The site on GrpE from Dependentiae bacterium posed a problem of mixed chemistry. Nonpolar side chains on its strands and loops lay among acidic and basic ones, with an acidic stretch of helix alongside. A binder had to cover the greasy parts without stranding any charges, its own or the target's.

The target sequence, possibly just one domain of the protein: MESEDLKQDFSSTGAQESQQADEIKKYKEQAEKAALMCAYLSADFDNYKKRIEKERAQWMDQAAEDVLIHILPIRDDIDRGLVETGSEQQPGLHSKGLELIAKGFSKVLAQYNVEEIPLKQEFDPHLFEAIMSVPSEQHTSGEVIAILRKGYMRKGKVLRPAEVSVAL

The starting minibinder, 73 residues long: DDEDEREAIAAARAVLDSDDDDDRRRLRRAIRRLRSRSGNRRERDGVRRLLNRIYLLAKKRGKASVIVALLAV

The predicted pose of the binder on its target:
């Protein structure tokens, strides 16, 4: 009667050990996959953080640049004032103060990498905007004669083109 | 926007080919339209790049001076 139970117990013990080994292998594989997924997510998050840090720096620089563009008309007003005081019969007292303000303004612009676009004889539509054509015996047609409103560059980019007169 | 750019280039080529009063008016009109539609910095930069391409086209044909005078609008 009970001798047949040895076969059952022997078979059941072997099946339990194999089933437990299979389950342990399955859980180990799941843990390894989860660890790999965590490593990928951590690397992706690190890359995202680096990208956001770069974008933040670019946004701050762009914001400063936008302010600088709006300050340029104030420099135009200073330049106009210098011309007006220089044409008076008694220039000097107020024009010296205005020259010092203009010099200080230029120092601040240089601190932020803003440079004046220099006069060039050859027209360049990237740097200049032609707003007036005048006859000139001293220039060939299409040459730049004079800067009528200063243009500015920053970090290799044109913030505002120089407005120029060109020869007919 | 793309239509305005194509018109400006076509008008510039017409000026370079024949340079009559109609072609000059066409180019001036196209440039004014581009400038009037360029309200922000990105749009103004785009117009400047287009005008540079027009200038380079004229320069290759030895007619840069013609185009520069017409850009003064």
């Amino acid at each position: 009667m009970e001798s047949e139970d040895l076969k059952q117990d022997f078979s059941s013990t072997g099946a339990q050990e194999s089933q437990q080994a299979d389950e342990i292998k399955k859980y180990k594989e799941q843990a390894e996959k989860a660890a790999l997924m965590c490593a990928y997510l951590s690397a992706d998050f690190d890359n995202y953080k680096k990208r956001i840090e770069k974008e933040r720096a670019q946004w701050m620089d762009q914001a400063a640049e936008d302010v600088l563009i709006h300050i340029l008309p104030i420099r135009d007003d200073i330049d106009r004032g210098l011309v007006e005081t220089g044409s008076e019969q008694q220039p000097g007292l107020h024009s010296k103060g205005l020259e010092l303000i203009a010099k200080g303004f230029s120092k601040v612009l240089a601190q932020y990498n803003v440079e004046e676009i220099p006069l060039k004889q050859e027209f360049d539509p990237h740097l200049f905007e032609a707003i007036m054509s005048v006859p000139s015996e001293q220039h060939t047609s299409g040459e730049v004669i004079a800067i009528l409103r200063k243009g500015y560059m920053r970090k290799g980019k044109v913030l505002r083109p120089a407005e120029v007169s060109v020869a007919l | 926007d793309d239509e305005d750019e194509r018109e400006a280039i076509a008008a510039a080529r017409a000026v370079l080919d024949s340079d009559d009063d109609d072609d000059r008016r066409r180019l001036r009109r196209a440039i004014r339209r581009l400038r009037s539609r360029s309200g922000n910095r990105r749009e103004r930069d785009g117009v400047r790049r287009l005008l540079n391409r027009i200038y380079l086209l004229a320069k290759k044909r030895g007619k840069a001076s013609v185009i520069v005078a017409l850009l003064a609008v």

Every structure and binding outcome here was computed, not measured. Each round made one mutation in the incumbent, meaning the best design up to that point.

## Round 1: L51M

L51M probably made no difference to binding. The leucine, in the binder's third helix, only grazed the target's P125, and methionine did the same. Trading one flexible nonpolar side chain for another at the fringe apparently changed little, so the starting design stayed the incumbent.

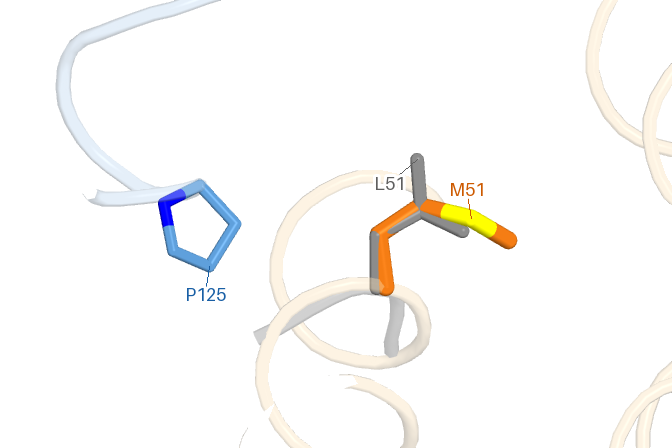
L51M beside the target's P125, with the old side chain gray, the new one orange and target residues blue. Dashes in these pictures mark polar contacts in a single prediction; the description keeps to bonds found in a majority of the models.

## Round 2: L71K

The L71K variant was predicted to leave the binder less able to bind. L71, in the fourth helix, had brushed the target's F123 and A130, whereas the lysine variant could not be placed reliably. Those nonpolar neighbors offered nothing to compensate a charge, which may explain the loss. Leucine was kept.

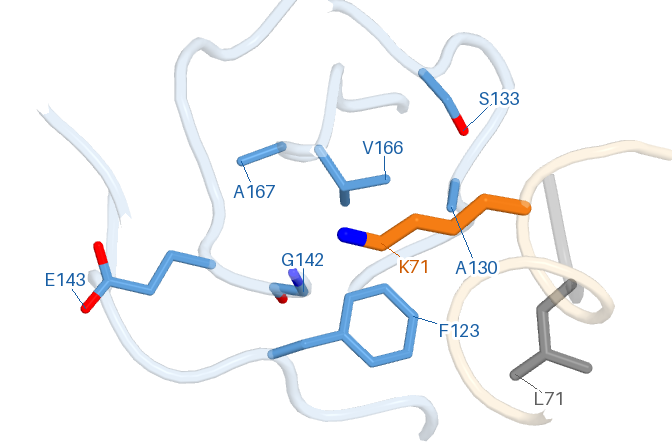
L71K laid onto the earlier design's pose, near the target's F123, A130 and V166.

## Round 3: N52A

Carrying N52A, the binder outperformed the incumbent in predicted binding. The asparagine in the third helix had rested against the target's P125, while alanine met both P125 and H126. A methyl group probably let the helix sit snugly against this loop without burying a polar amide, and alanine also favors helices. N52A was carried forward.

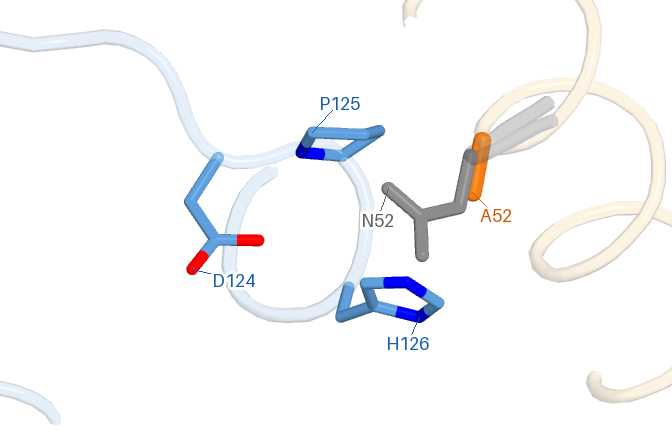
N52A with the target's D124, P125 and H126.

## Round 4: S65G

Basically, S65G left predicted binding where it was. The serine in the fourth helix had leaned on the target's S141, and glycine made a backbone hydrogen bond to that residue instead. One modest interaction seems to have replaced another, and the incumbent kept its serine.

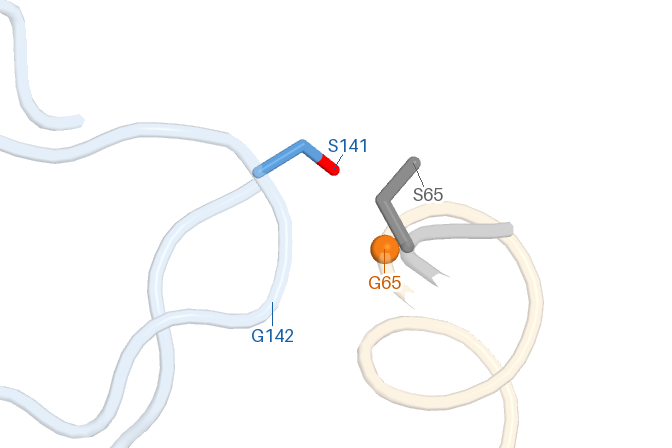
S65G next to the target's S141 and G142.

## Round 5: R48Q

R48Q probably impaired binding. From the third helix, R48 had lain against the target's H126 and P161. Glutamine gave that up for hydrogen bonds to the target backbone at P125 and F128. Such bonds largely replace ones already made to water, so they may have been poor payment for the arginine's packing. R48 stayed.

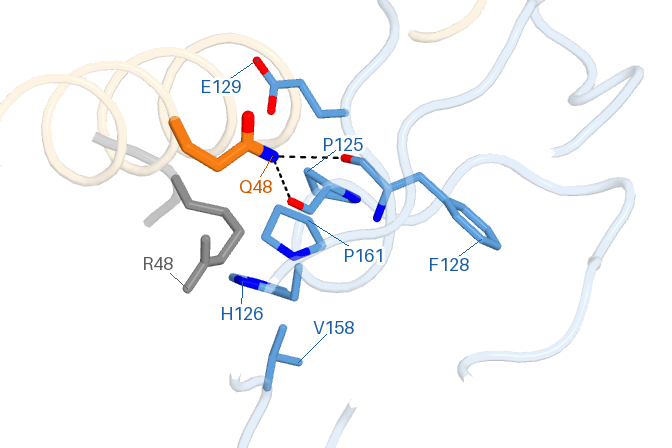
R48Q among the target's P125, H126, F128 and P161.

## Round 6: R41L

The R41L variant was expected to bind less well than the incumbent. R41, in the third helix, had formed a salt bridge with the target's E65, touched I69 and hydrogen-bonded to the backbone of V158, though it also sat near the positive K157. With leucine, no dependable binding arrangement emerged. Losing the polar interactions probably outweighed any relief from repulsion, and the mutation was dropped.

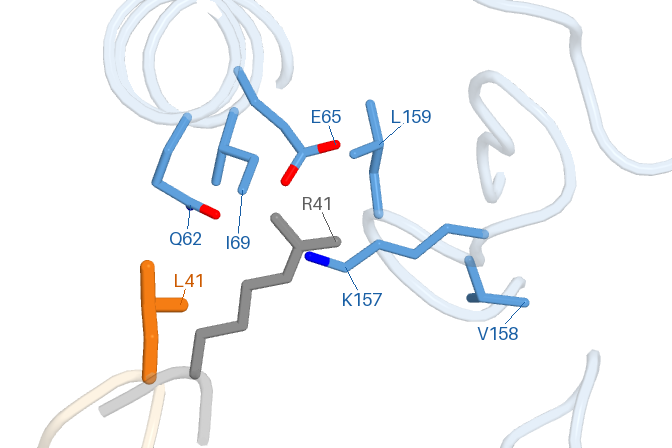
R41L with the target's E65, I69, K157 and V158.

## Round 7: R35M

With R35M, the binder fell far short of the incumbent in predicted binding. R35 had reached from the second helix to form a salt bridge with the target's E129, and the methionine variant had no trustworthy placement. Methionine is long and flexible too, but neutral, which suggested that the charge mattered. Arginine was retained.

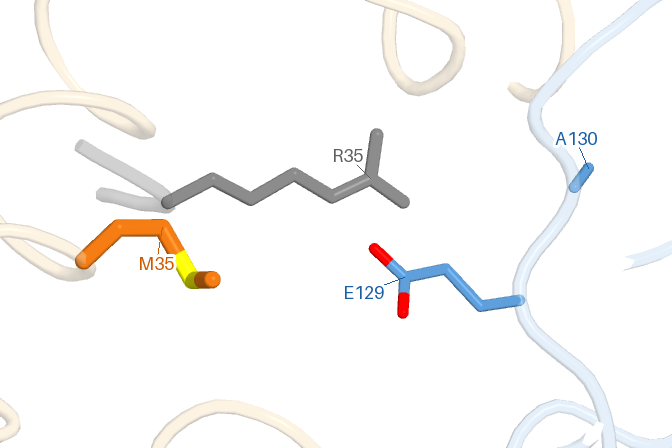
R35M near the target's E129 and A130.

## Round 8: A52L

A52L pushed predicted binding sharply downward. Alanine had fitted against the target's P125 and H126, but with leucine the complex became uncertain. Since alanine had also beaten asparagine, the simplest reading was that this spot had little room, and that being nonpolar could not make up for being too big. A52 remained.

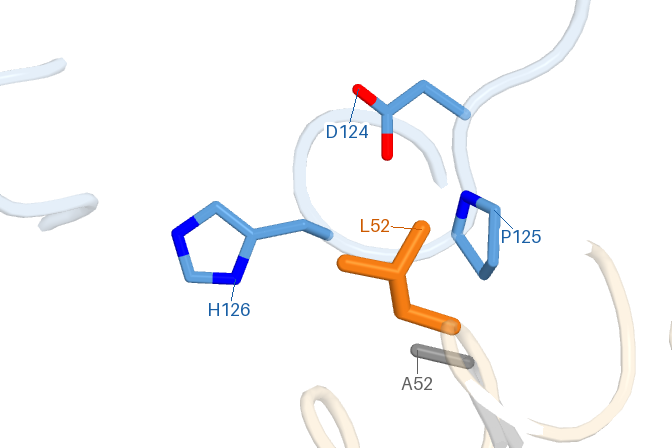
A52L beside the target's D124, P125 and H126.

## Round 9: L51F

L51F probably weakened binding. Neither the leucine in this incumbent nor the phenylalanine kept up a contact with the target, so the contacts did not explain the result. Given that methionine had been tolerated, the rigid ring might have disturbed the binder's own packing, but that was only a guess. The mutation was discarded.

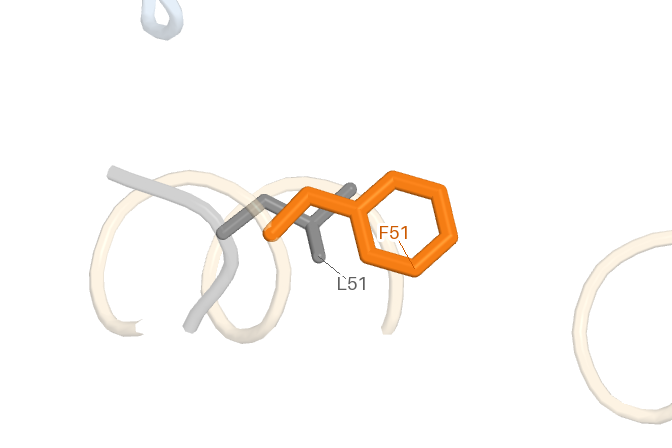
L51F, with no target residue close enough to be drawn.

## Round 10: R48Y

The R48Y variant was predicted to be much less able to bind. Arginine's contacts with the target's H126 and P161 gave way to a complex that could not be modelled with confidence. Tyrosine has plenty of surface but neither arginine's flexibility nor its charge. Together with glutamine, it suggested that neither hydrogen bonding nor bulk alone would do, and R48 was kept.

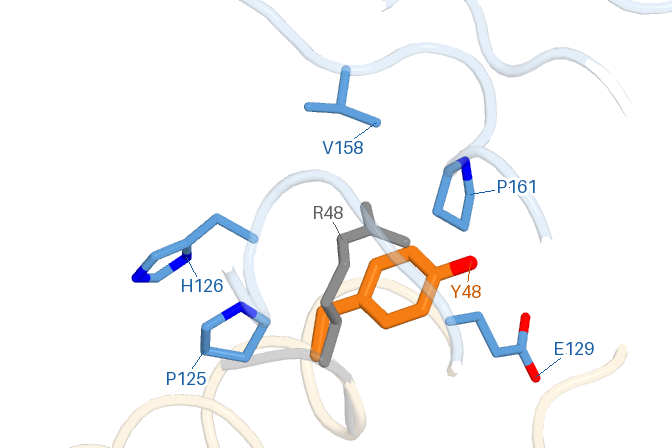
R48Y laid onto the earlier design's pose, near the target's H126, E129 and P161.

## Round 11: A72V

The binder carrying A72V beat the incumbent in predicted binding. In the binder's C-terminal loop, alanine had touched the target's A130 and M132, and valine added I131. The binder's neighboring V73 also settled against the target's E129 and I131 and made a backbone-to-backbone hydrogen bond with A130.

Valine is nonpolar and favors an extended backbone, so it plausibly both filled the space and helped align the tail with the target's strand. A72V joined N52A in the incumbent.

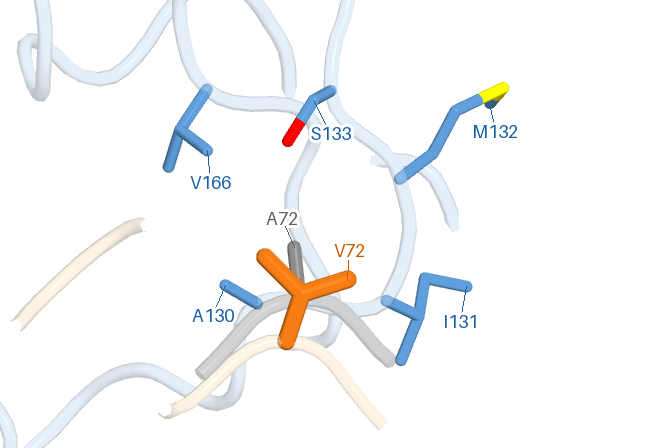
A72V against the target's A130, I131 and M132.

## Round 12: A69N

A69N moved predicted binding downward. The alanine in the fourth helix had made no lasting contact with the target. Asparagine hydrogen-bonded to the target's S133, S141 and the backbone of A167, and touched L168, so the contacts alone did not account for the loss. The cost of shedding water, or asparagine's weaker taste for helices, may have exceeded the gain. Alanine stayed.

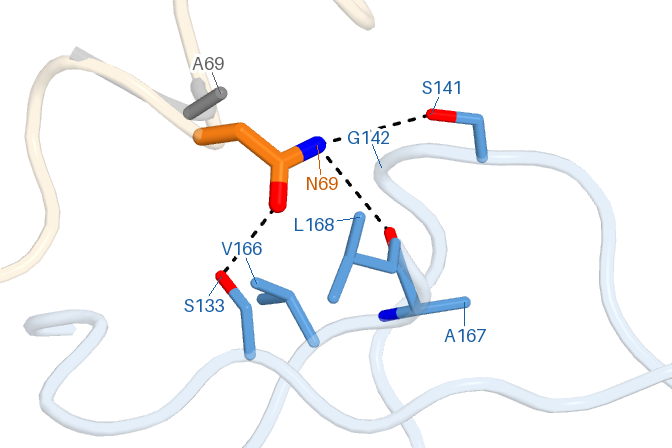
A69N with the target's S133, S141, A167 and L168.

## Round 13: V68D

V68D probably impaired binding severely. From the fourth helix, V68 had nestled against the target's F123, G142 and V166, and the aspartate variant found no convincing fit. Burying a carboxylate on a nonpolar patch strips it of water without supplying a countercharge, which was the likely trouble. V68 was retained.

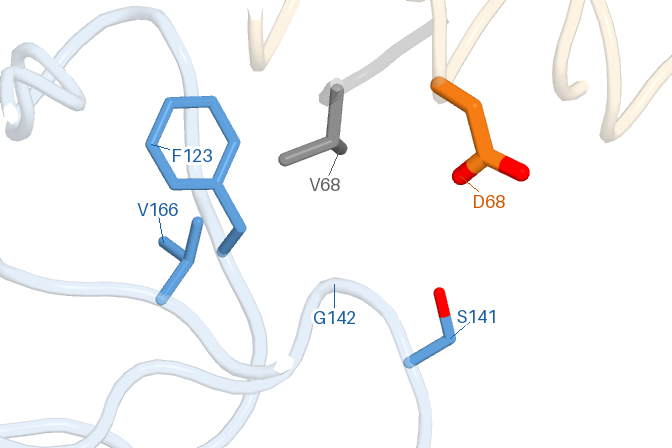
V68D facing the target's F123, G142 and V166.

## Round 14: L51I

The L51I variant was predicted to bind about as well as the incumbent. Both side chains just skimmed the target's P125, and the binder's V72 lost its contact with the target's A130 at no evident cost. Position 51 thus seemed to accept similarly sized nonpolar residues, though not the ring tried earlier. The incumbent was unchanged.

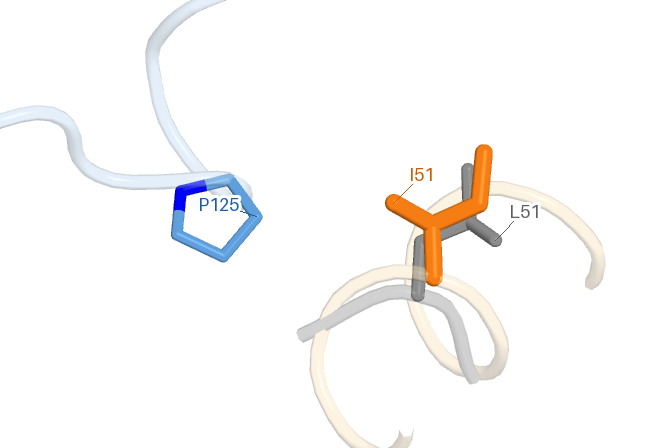
L51I near the target's P125.

## Round 15: D45A

With D45A, the binder came out ahead of the incumbent in predicted binding. The aspartate in the third helix had only glanced off the target's V158, and alanine had no persistent contact at all. The changes lay elsewhere: the binder's R41 gained a salt bridge with the target's D66, and its Y55 a hydrogen bond to the target's E122, while its R48 lost touch with the target's H126.

D45 sat about one helical turn from R41, so removing its charge may have freed that arginine to engage the target. Alanine may also have steadied the helix. D45A was carried forward.

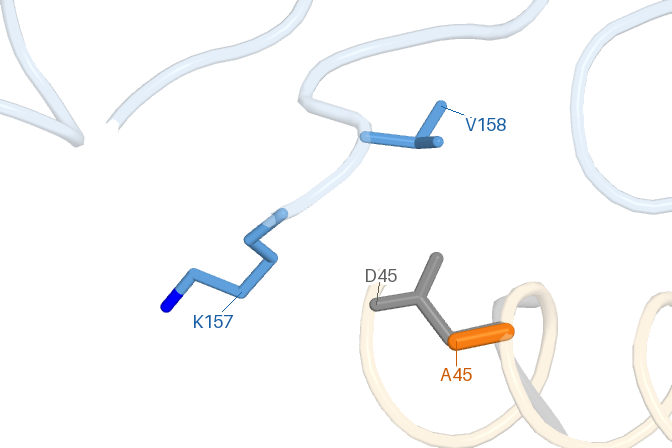
D45A near the target's K157 and V158.

## Round 16: R48H

R48H drove predicted binding steeply down. By this point R48 was resting only on the target's P161, yet the histidine variant could not be positioned with any certainty. Histidine, like glutamine and tyrosine, lacks arginine's flexible reach and dependable positive charge. Either could have mattered, although no salt bridge appeared for R48 in the modelled contacts. Arginine stayed.

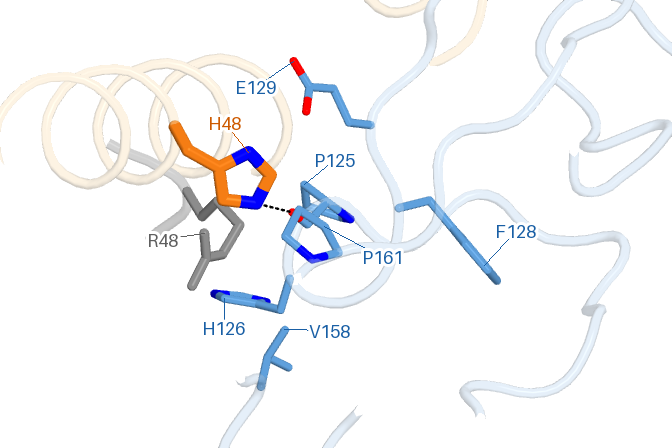
R48H with the target's H126, E129 and P161.

## Round 17: R41L

R41L, now made in an incumbent containing A72V and D45A, probably impaired binding greatly. R41 had been forming salt bridges with the target's E65 and D66 while touching I69, still close to K157. Leucine met the target's I69 and L159, and the binder's R48 picked up the target's V158, but the salt bridges were gone. The penalty was larger than in round 6, consistent with R41 having taken on more work. The mutation was rejected.

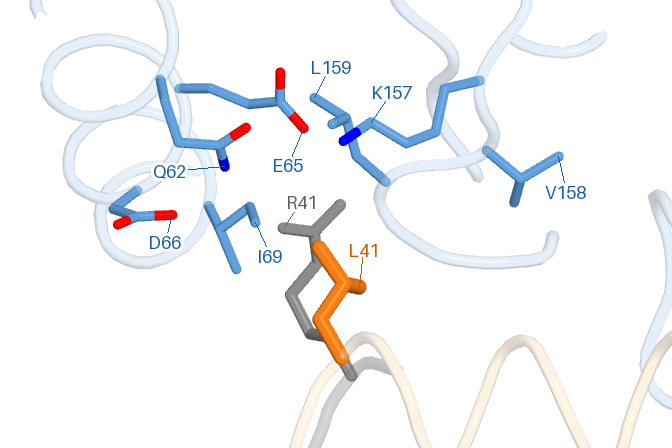
R41L among the target's E65, D66, I69 and L159.

## Round 18: V72Y

The V72Y variant was expected to be far less able to bind. Valine had sat against the target's A130, I131 and M132, whereas tyrosine yielded no credible complex. Since valine had improved on alanine, this position seemed to reward a little extra bulk but not a large ring, which might have pried the tail off the strand. V72 was kept.

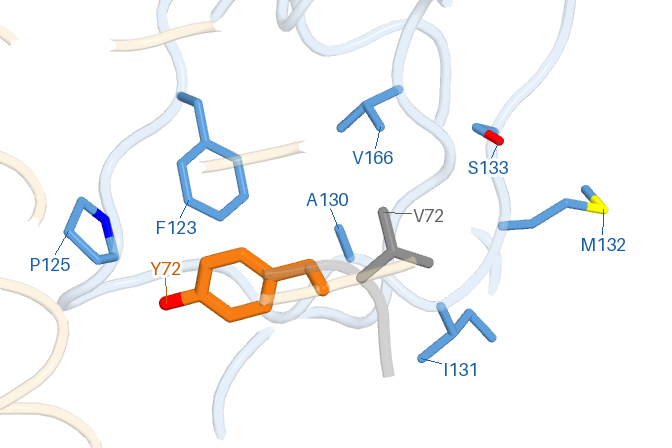
V72Y beside the target's A130, I131 and M132.

## The resulting design and its interface

The best design overall was D45A/N52A/A72V. Its predicted binding was far better than that of the starting design, and its interface was modelled with confidence.

Its sequence: DDEDEREAIAAARAVLDSDDDDDRRRLRRAIRRLRSRSGNRRERAGVRRLLARIYLLAKKRGKASVIVALLVV

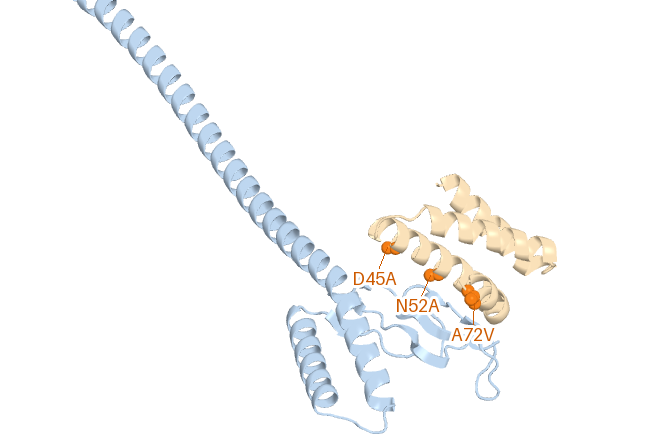
The final complex, with the target pale blue, the binder pale orange and the side chains that differ from the start as orange spheres.

The predictions favored arginine at binder position 41, paired with the target's E65 and D66, and at 48, against the target's P161. They also favored keeping R35, although its salt bridge with the target's E129 was not among the final contacts. The binder's Y55 met the target's E122, F123 and P125, and its K59 paired with E122, but neither was mutated, so their importance remained untested.

Elsewhere, the favored side chains were compact and nonpolar: alanine at 52 against the target's P125 and H126, valine at 68 on its F123, G142 and V166, and valine at 72 along its A130 to M132, with the binder's V73 bonding backbone to backbone. Alanine was preferred to aspartate at 45 and to asparagine at 69, while 51 and 65 allowed some latitude.

The changes to avoid, by these predictions, were replacing those arginines, putting an aspartate at 68 or a lysine at 71, and adding too much bulk at 51, 52 or 72. New hydrogen bonds were not enough on their own to improve predicted binding.